# Mutations in a minibinder against spore coat protein U-like protein from Arenicella xantha

Target sequence: MMKKIKQSRRLNATLSRLYSQPAGRFEMCWYKLFLLFISLSSSVSHACLSVEVTADDLDFGGYNPFDRAPTQSQLSVTVDCLADGLSLGLSLPFQVGLSSALSGATQRKLVSDGYELSYQIYNSPSLATPWGEAGSGSLLAGLFPVSLLDQTQLFTGFALIPAGQDVPAGVYTDSILVTIEF

Starting binder sequence: RRVLTLLINAAALLFEGDANGGALDGDDDRRRAAREENRALYRDYYRDARKKRRRVRFEATEADD

The two are predicted to dock like this:
């Protein structure tokens, strides 16, 4: 009887040691190290209190399929950083992508009654590289440096409808997703 | 890592009169009527699809609570 009681108390003491290890100097030191780790892991604030993205609809106006020149327009995307004039944060790198619900960035179509008018948006005036989706090499990159002042960056898409497309008269439309990743 | 998404529209107008170039159908009244229809279509599009400024915002202070 005494050996069983002694073994039961020893088991309870062992569990108390594992679970409730005395709050001696080691537990206090671990608690302080844990609190120091939490304070070192404090969230890093952005340089921007807010990020605002503004874009206008892309309007090509009239398309004449008998014109020998392509029809051109521009898309403007503005990214605004509202600064906190009282505190500094880290710089904010970001990327701007364009996508489409129909065909993605490589085969853009304007649609009217099931008819398709091909177009593209390029990321430069050279018209060499389509403005692509996130994760492509054709994104536009920006950076807000550390500043006490509000900052703005403008990104321009160079839009083109190739000449000589034989499609019916109508209003041709598409929906474009402007995506900012930061 | 955060993502903002903004939806915008793209549009182009293709006019009936621009596709119609027949010299045998070179009736000035027909060409004049086609231009009038094109002007009406363009005006109605411009009125209804007036270029809209689209915007979306991320606020860092929304996470304070």
């Amino acid at each position: 009887m005494m050996k069983k009681i002694k073994q039961s108390r020893r088991l309870n003491a062992t569990l108390s040691r594992l679970y409730s290890q005395p709050a001696g100097r080691f537990e206090m030191c671990w608690y302080k190290l844990f609190l120091l780790f939490i304070s070192l892991s404090s969230s890093v604030s952005h340089a921007c209190l807010s990020v605002e993205v503004t874009a206008d609809d892309l309007d090509f106006g009239g398309y004449n399929p008998f014109d020998r020149a392509p029809t051109q327009s521009q898309l403007s995307v503005t990214v605004d950083c509202l600064a906190d004039g009282l505190s500094l944060g880290l710089s904010l790198p970001f990327q701007v992508g364009l996508s489409s619900a129909l065909s993605g960035a490589t085969q853009r179509k304007l649609v009217s009654d099931g008819y398709e008018l091909s177009y593209q948006i390029y990321n430069s005036p050279s018209l060499a590289t389509p403005w692509g989706e996130a994760g492509s090499g054709s994104l536009l990159a920006g950076l807000f440096p550390v500043s006490l002042l509000d900052q703005t960056q403008l990104f321009t898409g160079f839009a083109l409808i190739p000449a000589g497309q034989d499609v019916p008269a109508g209003v041709y439309t598409d929906s474009i997703l402007v995506t900012i990743e930061f | 890592r955060r993502v903002l998404t903004l939806l915008i529209n793209a549009a182009a107008l293709l006019f009936e009169g621009d596709a119609n170039g027949g010299a045998l159908d070179g009736d000035d009244d027909r060409r004049r009527a086609a231009r009038e229809e094109n002007r009406a279509l363009y005006r109605d599009y411009y009125r209804d699809a007036r270029k809209k400024r689209r915007r979306v915002r991320f606020e860092a202070t929304e996470a304070d609570d």

All structures and binding effects described here are computed predictions, not measurements.

## Trial 1: K to R at position 51, T to A at position 61

Predicted binding is unchanged from the starting binder, which remains the template, the best design so far. Binder R51, in a loop, only grazes the target's acidic D56, D57 and D59, while A61 gives up a marginal contact with target L49. Neither side chain appears to matter much here.

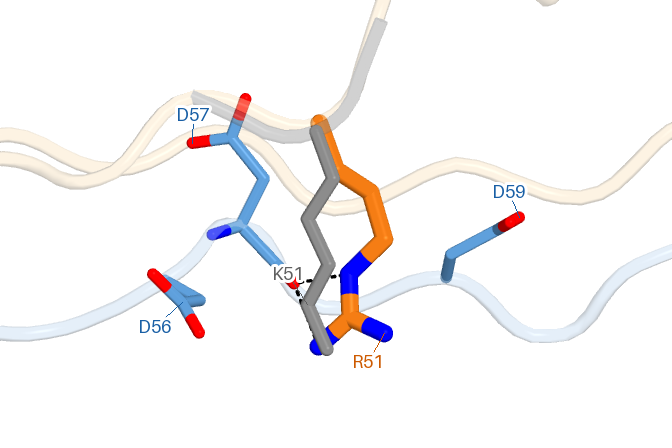
K to R at position 51 beside target D56, D57 and D59, with the old side chain gray, the new one orange and target residues blue. In every panel, a dashed line is a polar contact in that particular model; only those that persist from model to model count as bonds in the text.

## Trial 2: R to H at position 2, L to A at position 4, E to N at position 59

This variant underperforms in silico and is dropped. In the binder's first strand, A4 keeps its backbone hydrogen bond to target I180 but loses the leucine's packing against V51 and F182. Binder H2 and N59 preserve their predecessors' contacts, so the lost hydrophobic packing is a plausible, though unisolated, cause.

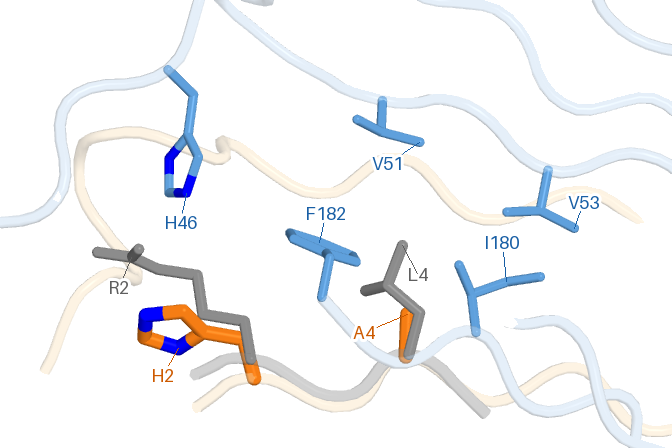
L to A at position 4 and R to H at position 2, with target V51, I180 and F182.

## Trial 3: L to M at position 14, Y to F at position 45, K to L at position 51

Predicted binding holds level, and the template stays. Binder M14 retains the leucine's contacts with target Y63, V167, A169 and Y172 and adds P65, suggesting that another flexible hydrophobic residue fits. In the binder's first helix, F45 rests on target T173 instead of V171, while L51 makes no lasting contact.

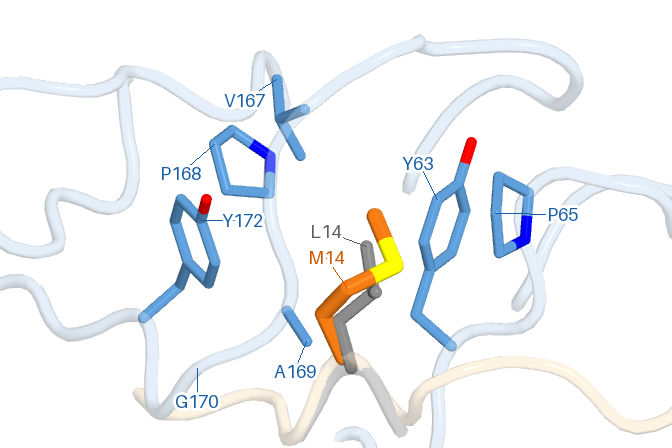
L to M at position 14, with target Y63, P65, V167, A169 and Y172.

## Trial 4: L to F at position 14, K to R at position 52, E to S at position 59

The mutations leave predicted binding unchanged and are not kept. Binder F14 trades target Y63 and Y172 for P65 and P168, so the ring seems to find comparable packing nearby. Binder R52 loses a backbone hydrogen bond to target D57, and S59 remains peripheral.

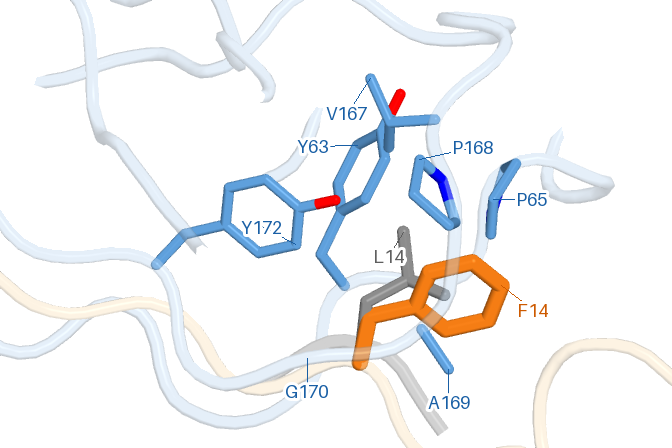
L to F at position 14, with target Y63, P65, P168 and Y172.

## Trial 5: R to H at position 2, N to P at position 9, D to E at position 18

The variant matches the template in silico without replacing it. Lacking an amide hydrogen, binder P9 loses the backbone bond to target D57, but it packs against that residue and still pairs with L58. Binder H2 again holds target F182, and E18 stays clear of the target.

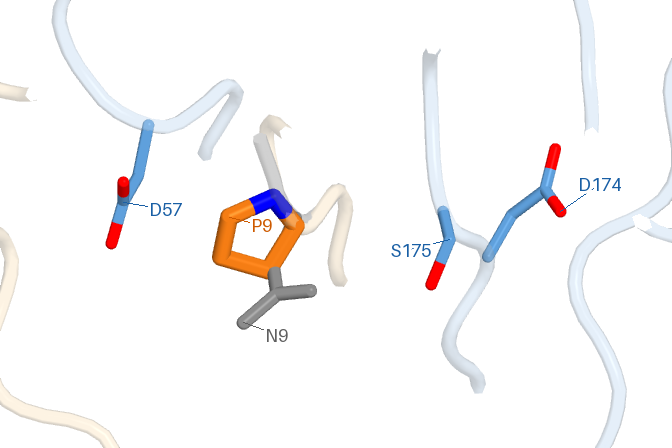
N to P at position 9, with target D57, D174 and S175.

## Trial 6: L to P at position 4, I to L at position 8, L to A at position 13

Predicted binding is sharply reduced, and the variant is discarded. It cannot be placed reliably on the target, so its contacts are unknown. In the template, binder L4 bonds through its backbone to target I180, I8 packs against L75, I176 and V178, and L13 pairs with G61 and Y63. Proline may break the strand pairing at position 4, but the other mutations could contribute.

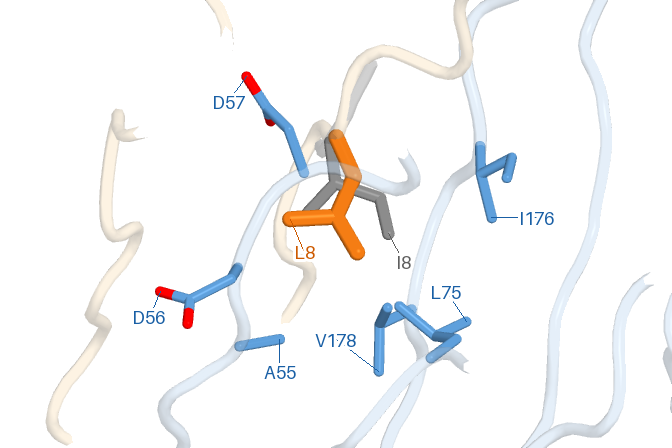
I to L at position 8, with target L75, I176 and V178.

## Trial 7: L to E at position 7, A to T at position 49, A to F at position 60

This combination outperforms the template in silico and takes its place. In the binder's second helix, A60 packed only against target L49, whereas F60 also reaches H46, C48, V51, L92 and F182, a largely hydrophobic patch suited to an aromatic ring. Binder E7 keeps its contact with target L177 and adds a hydrogen bond to S175, while T49 has no stable partner. Either new interaction could underlie the gain.

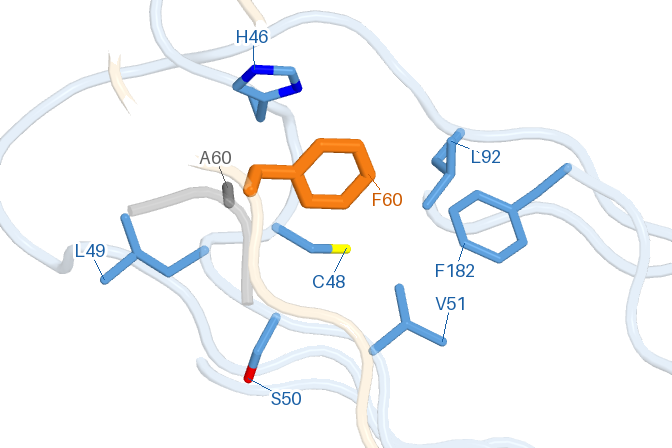
A to F at position 60, with target H46, C48, L49, V51, L92 and F182.

## Trial 8: L to A at position 4, A to V at position 34, A to R at position 40

No change in predicted binding results, so the template stands. Binder A4 keeps both the backbone bond to target I180 and the contact with F182, while V34 and R40 lie off the interface. Alanine may cost less than in trial 2 because binder F60 now covers target V51 and F182.

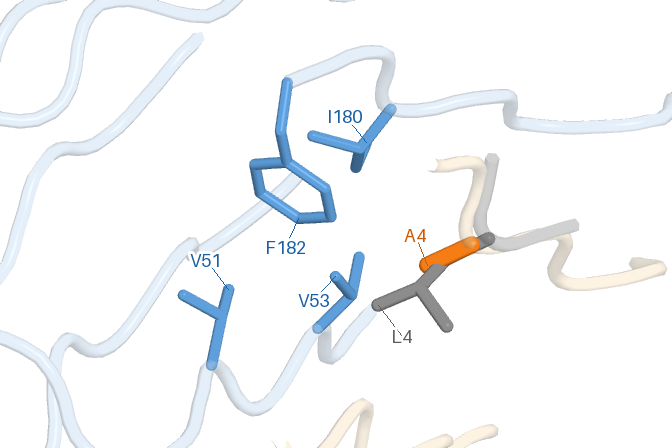
L to A at position 4, with target V51, I180 and F182.

## Trial 9: V to A at position 3, A to L at position 12, K to R at position 52

Predicted binding is reduced, and the mutations are set aside. Binder L12 extends beyond the alanine's packing partner, target F60, to Y63, L110, L117, I161 and Y172. However, nearby binder residues 6, 9 and 10 lose packing, which may mean that the larger side chain displaces the strand. Binder A3 also loosens its contact with target E181, while R52 gains a backbone bond to D57.

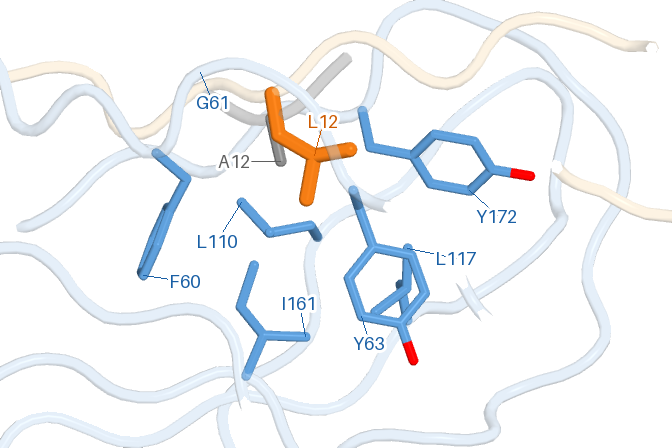
A to L at position 12, with target F60, Y63, L110, L117, I161 and Y172.

## Trial 10: N to H at position 20, F to L at position 60

The variant performs like the template in silico and is not adopted. Binder L60 no longer packs against target L49 or L92 but retains H46, C48, V51 and F182, so an aliphatic side chain appears sufficient. In a binder loop, H20 only skims target F66, against which the asparagine rested.

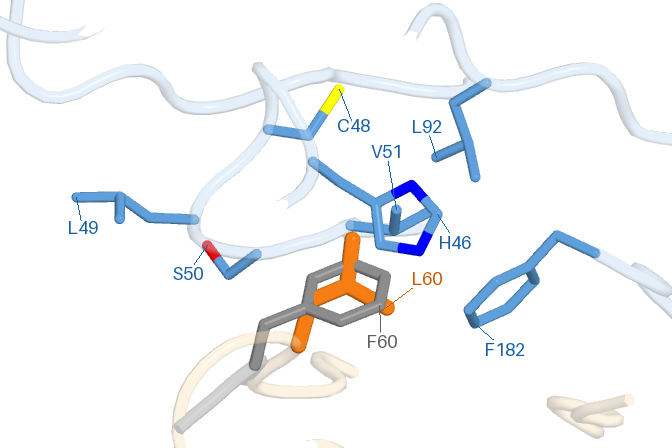
F to L at position 60, with target H46, C48, V51, L92 and F182.

## Trial 11: V to L at position 3, Y to W at position 45

Predicted binding is unchanged, as is the template. Binder L3 lies against target E181 and W45 against V171, just as their predecessors did. The added bulk finds no new partner.

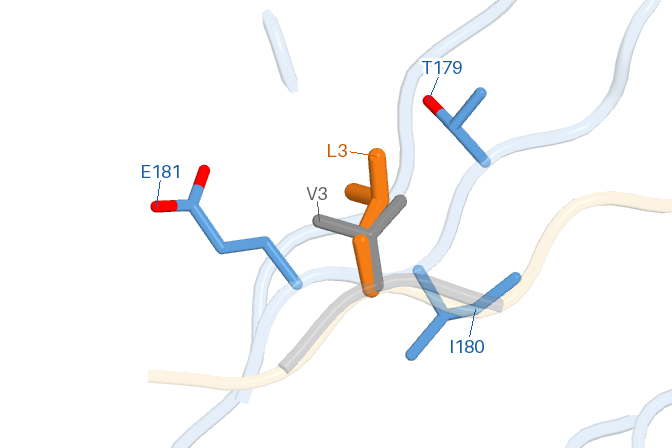
V to L at position 3, with target T179, I180 and E181.

## Trial 12: V to T at position 3, L to A at position 4, D to E at position 44

These mutations have no net effect in silico and are not retained. Binder T3 adds target T179 to its contact with E181, A4 loses F182 but keeps its backbone bond, and E44 makes no persistent contact. A small residue at position 4 again seems tolerable alongside binder F60.

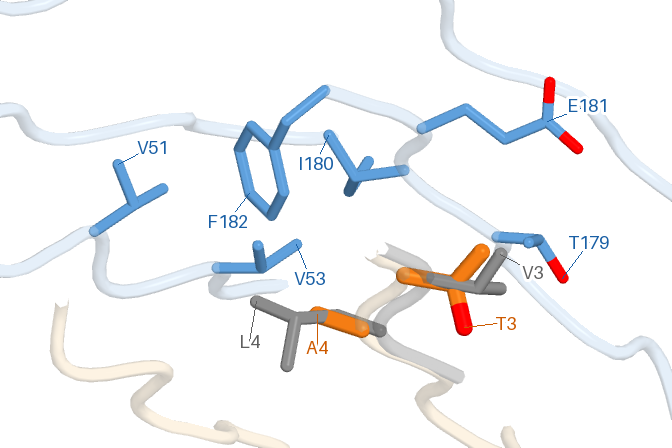
L to A at position 4 and V to T at position 3, with target T179, I180, E181 and F182.

## Trial 13: L to K at position 4, F to H at position 60

The pair underperforms in silico, leaving the template in place. Binder H60 hydrogen-bonds to target H46 but gives up packing against C48, L49, V51, L92 and F182, and K4 also loses F182. Both mutations bring polar groups to a hydrophobic patch, which probably explains the decline, although their effects cannot be separated.

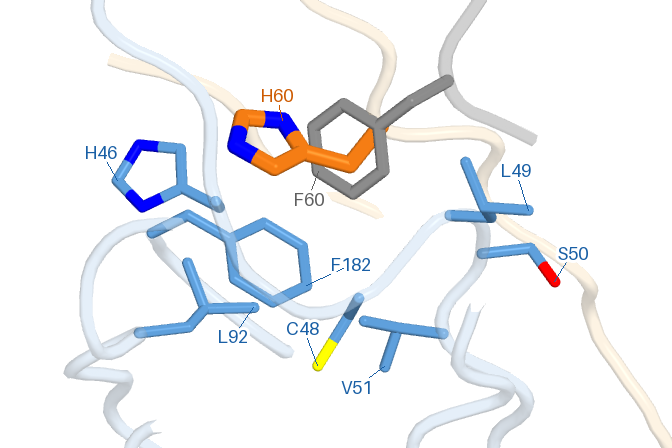
F to H at position 60, with target H46, C48, V51, L92 and F182.

## Trial 14: R to V at position 1, L to I at position 41, D to E at position 65

Predicted binding does not shift, and the template is retained. Binder V1, like the arginine, only brushes target E181 and F182. Binder I41 makes no stable contact and E65 just reaches target V44, consistent with all three being peripheral.

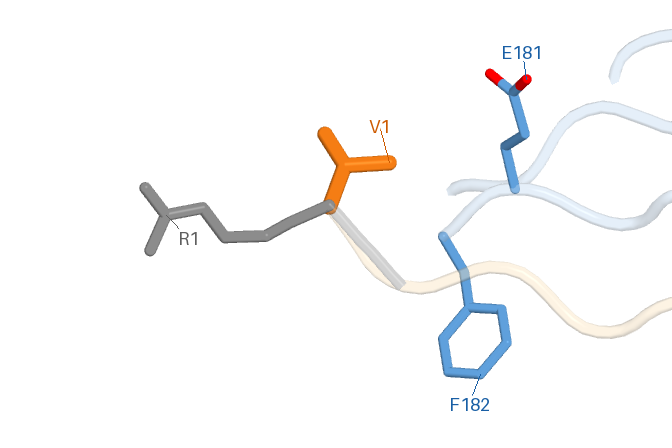
R to V at position 1, with target E181 and F182.

## Trial 15: A to E at position 12, K to R at position 52

Predicted binding is reduced, so neither mutation is kept. Binder E12 hydrogen-bonds to the backbone of target G62 and Y63, but places a charge among hydrophobic F60, L117 and I161, and neighboring binder L13 loses its backbone bond to G61. R52 remains marginal and was tolerated in trial 4. Together with trial 9, this suggests that position 12 favors a small side chain.

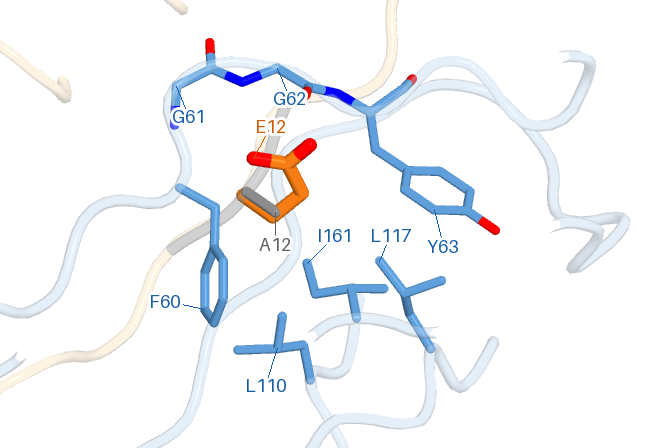
A to E at position 12, with target F60, G62, Y63, L117 and I161.

## Trial 16: V to T at position 3, Y to R at position 42, D to E at position 44

Predicted binding is improved, and this variant becomes the template. Binder R42 abandons the tyrosine's hydrogen bond and packing with target G62, and T3 loosens its contact with E181. Meanwhile, binder E44 settles against target V171, and Y45 gains a hydrogen bond to D59. Since T3 and E44 brought no gain in trial 12, albeit alongside A4, replacing Y42 may help by letting the helix resettle.

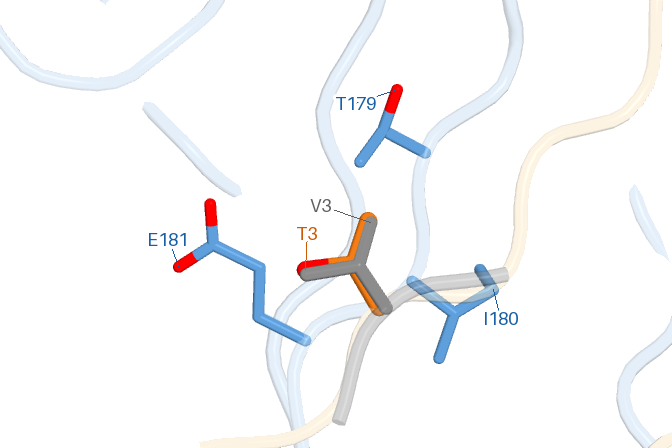
V to T at position 3, with target T179, I180 and E181.

## Trial 17: N to R at position 9, D to L at position 48

The variant outperforms the template in silico and is carried forward. Binder R9 keeps the backbone bonds to target D57 and L58 and adds packing against T173, which helical L48 approaches lightly along with V171. Both mutations make the binder more positive near target D57 and D174, which may help, though no new salt bridge appears.

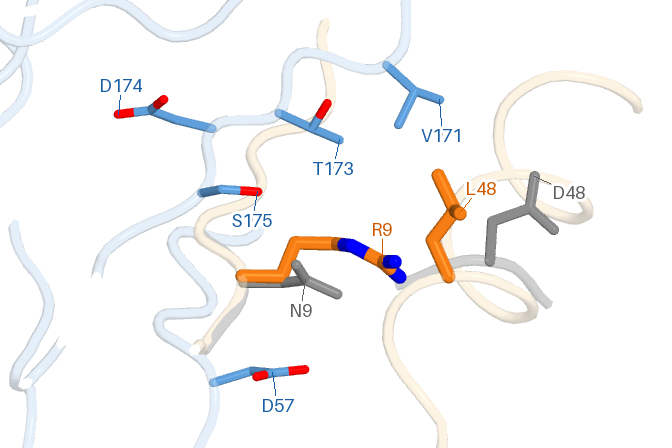
N to R at position 9 and D to L at position 48, with target D57, V171, T173 and D174.

## Final design and what the predictions favor

The best design combines the mutations of trials 7, 16 and 17. It far outperforms the starting binder in silico, and its interface is modelled with confidence.

Final binder sequence: RRTLTLEIRAAALLFEGDANGGALDGDDDRRRAAREENRALRREYYRLTRKKRRRVRFEFTEADD

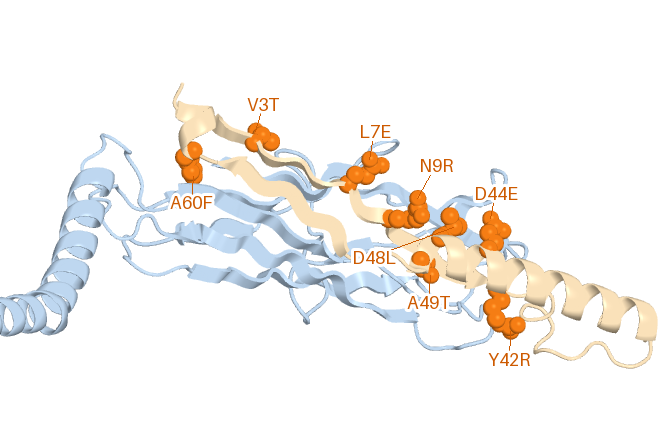
The final complex, with the target pale blue, the binder pale orange and side chains that differ from the start as orange spheres.

The predictions favor a binder that pairs with the target's strands. Binder residues 2 to 14 form backbone bonds along target G170 to F182 and D57 to Y63, while residues 52 to 60 follow L49 to D57. Hydrophobic side chains at binder positions 4, 6, 8, 14 and 58 pack against the target, with L, M or F tolerated at 14. Position 60 suits F or L, and with F there, position 4 tolerates alanine. Position 12 fares best as alanine.

Around this core, the favored design has binder E7 hydrogen-bonded to target S175, R9 against T173, and E44 and Y45 against V171. Binder R53, R54 and R55 form salt bridges with target D56, D57 and E52, respectively. R42 and L48 accompany predicted gains despite little direct contact.

The predictions argue against bulk or charge at binder position 12, polar residues at 4 and 60 together, and probably proline at 4, although proline is tolerated at 9. Because every trial combines mutations, these preferences remain inferences.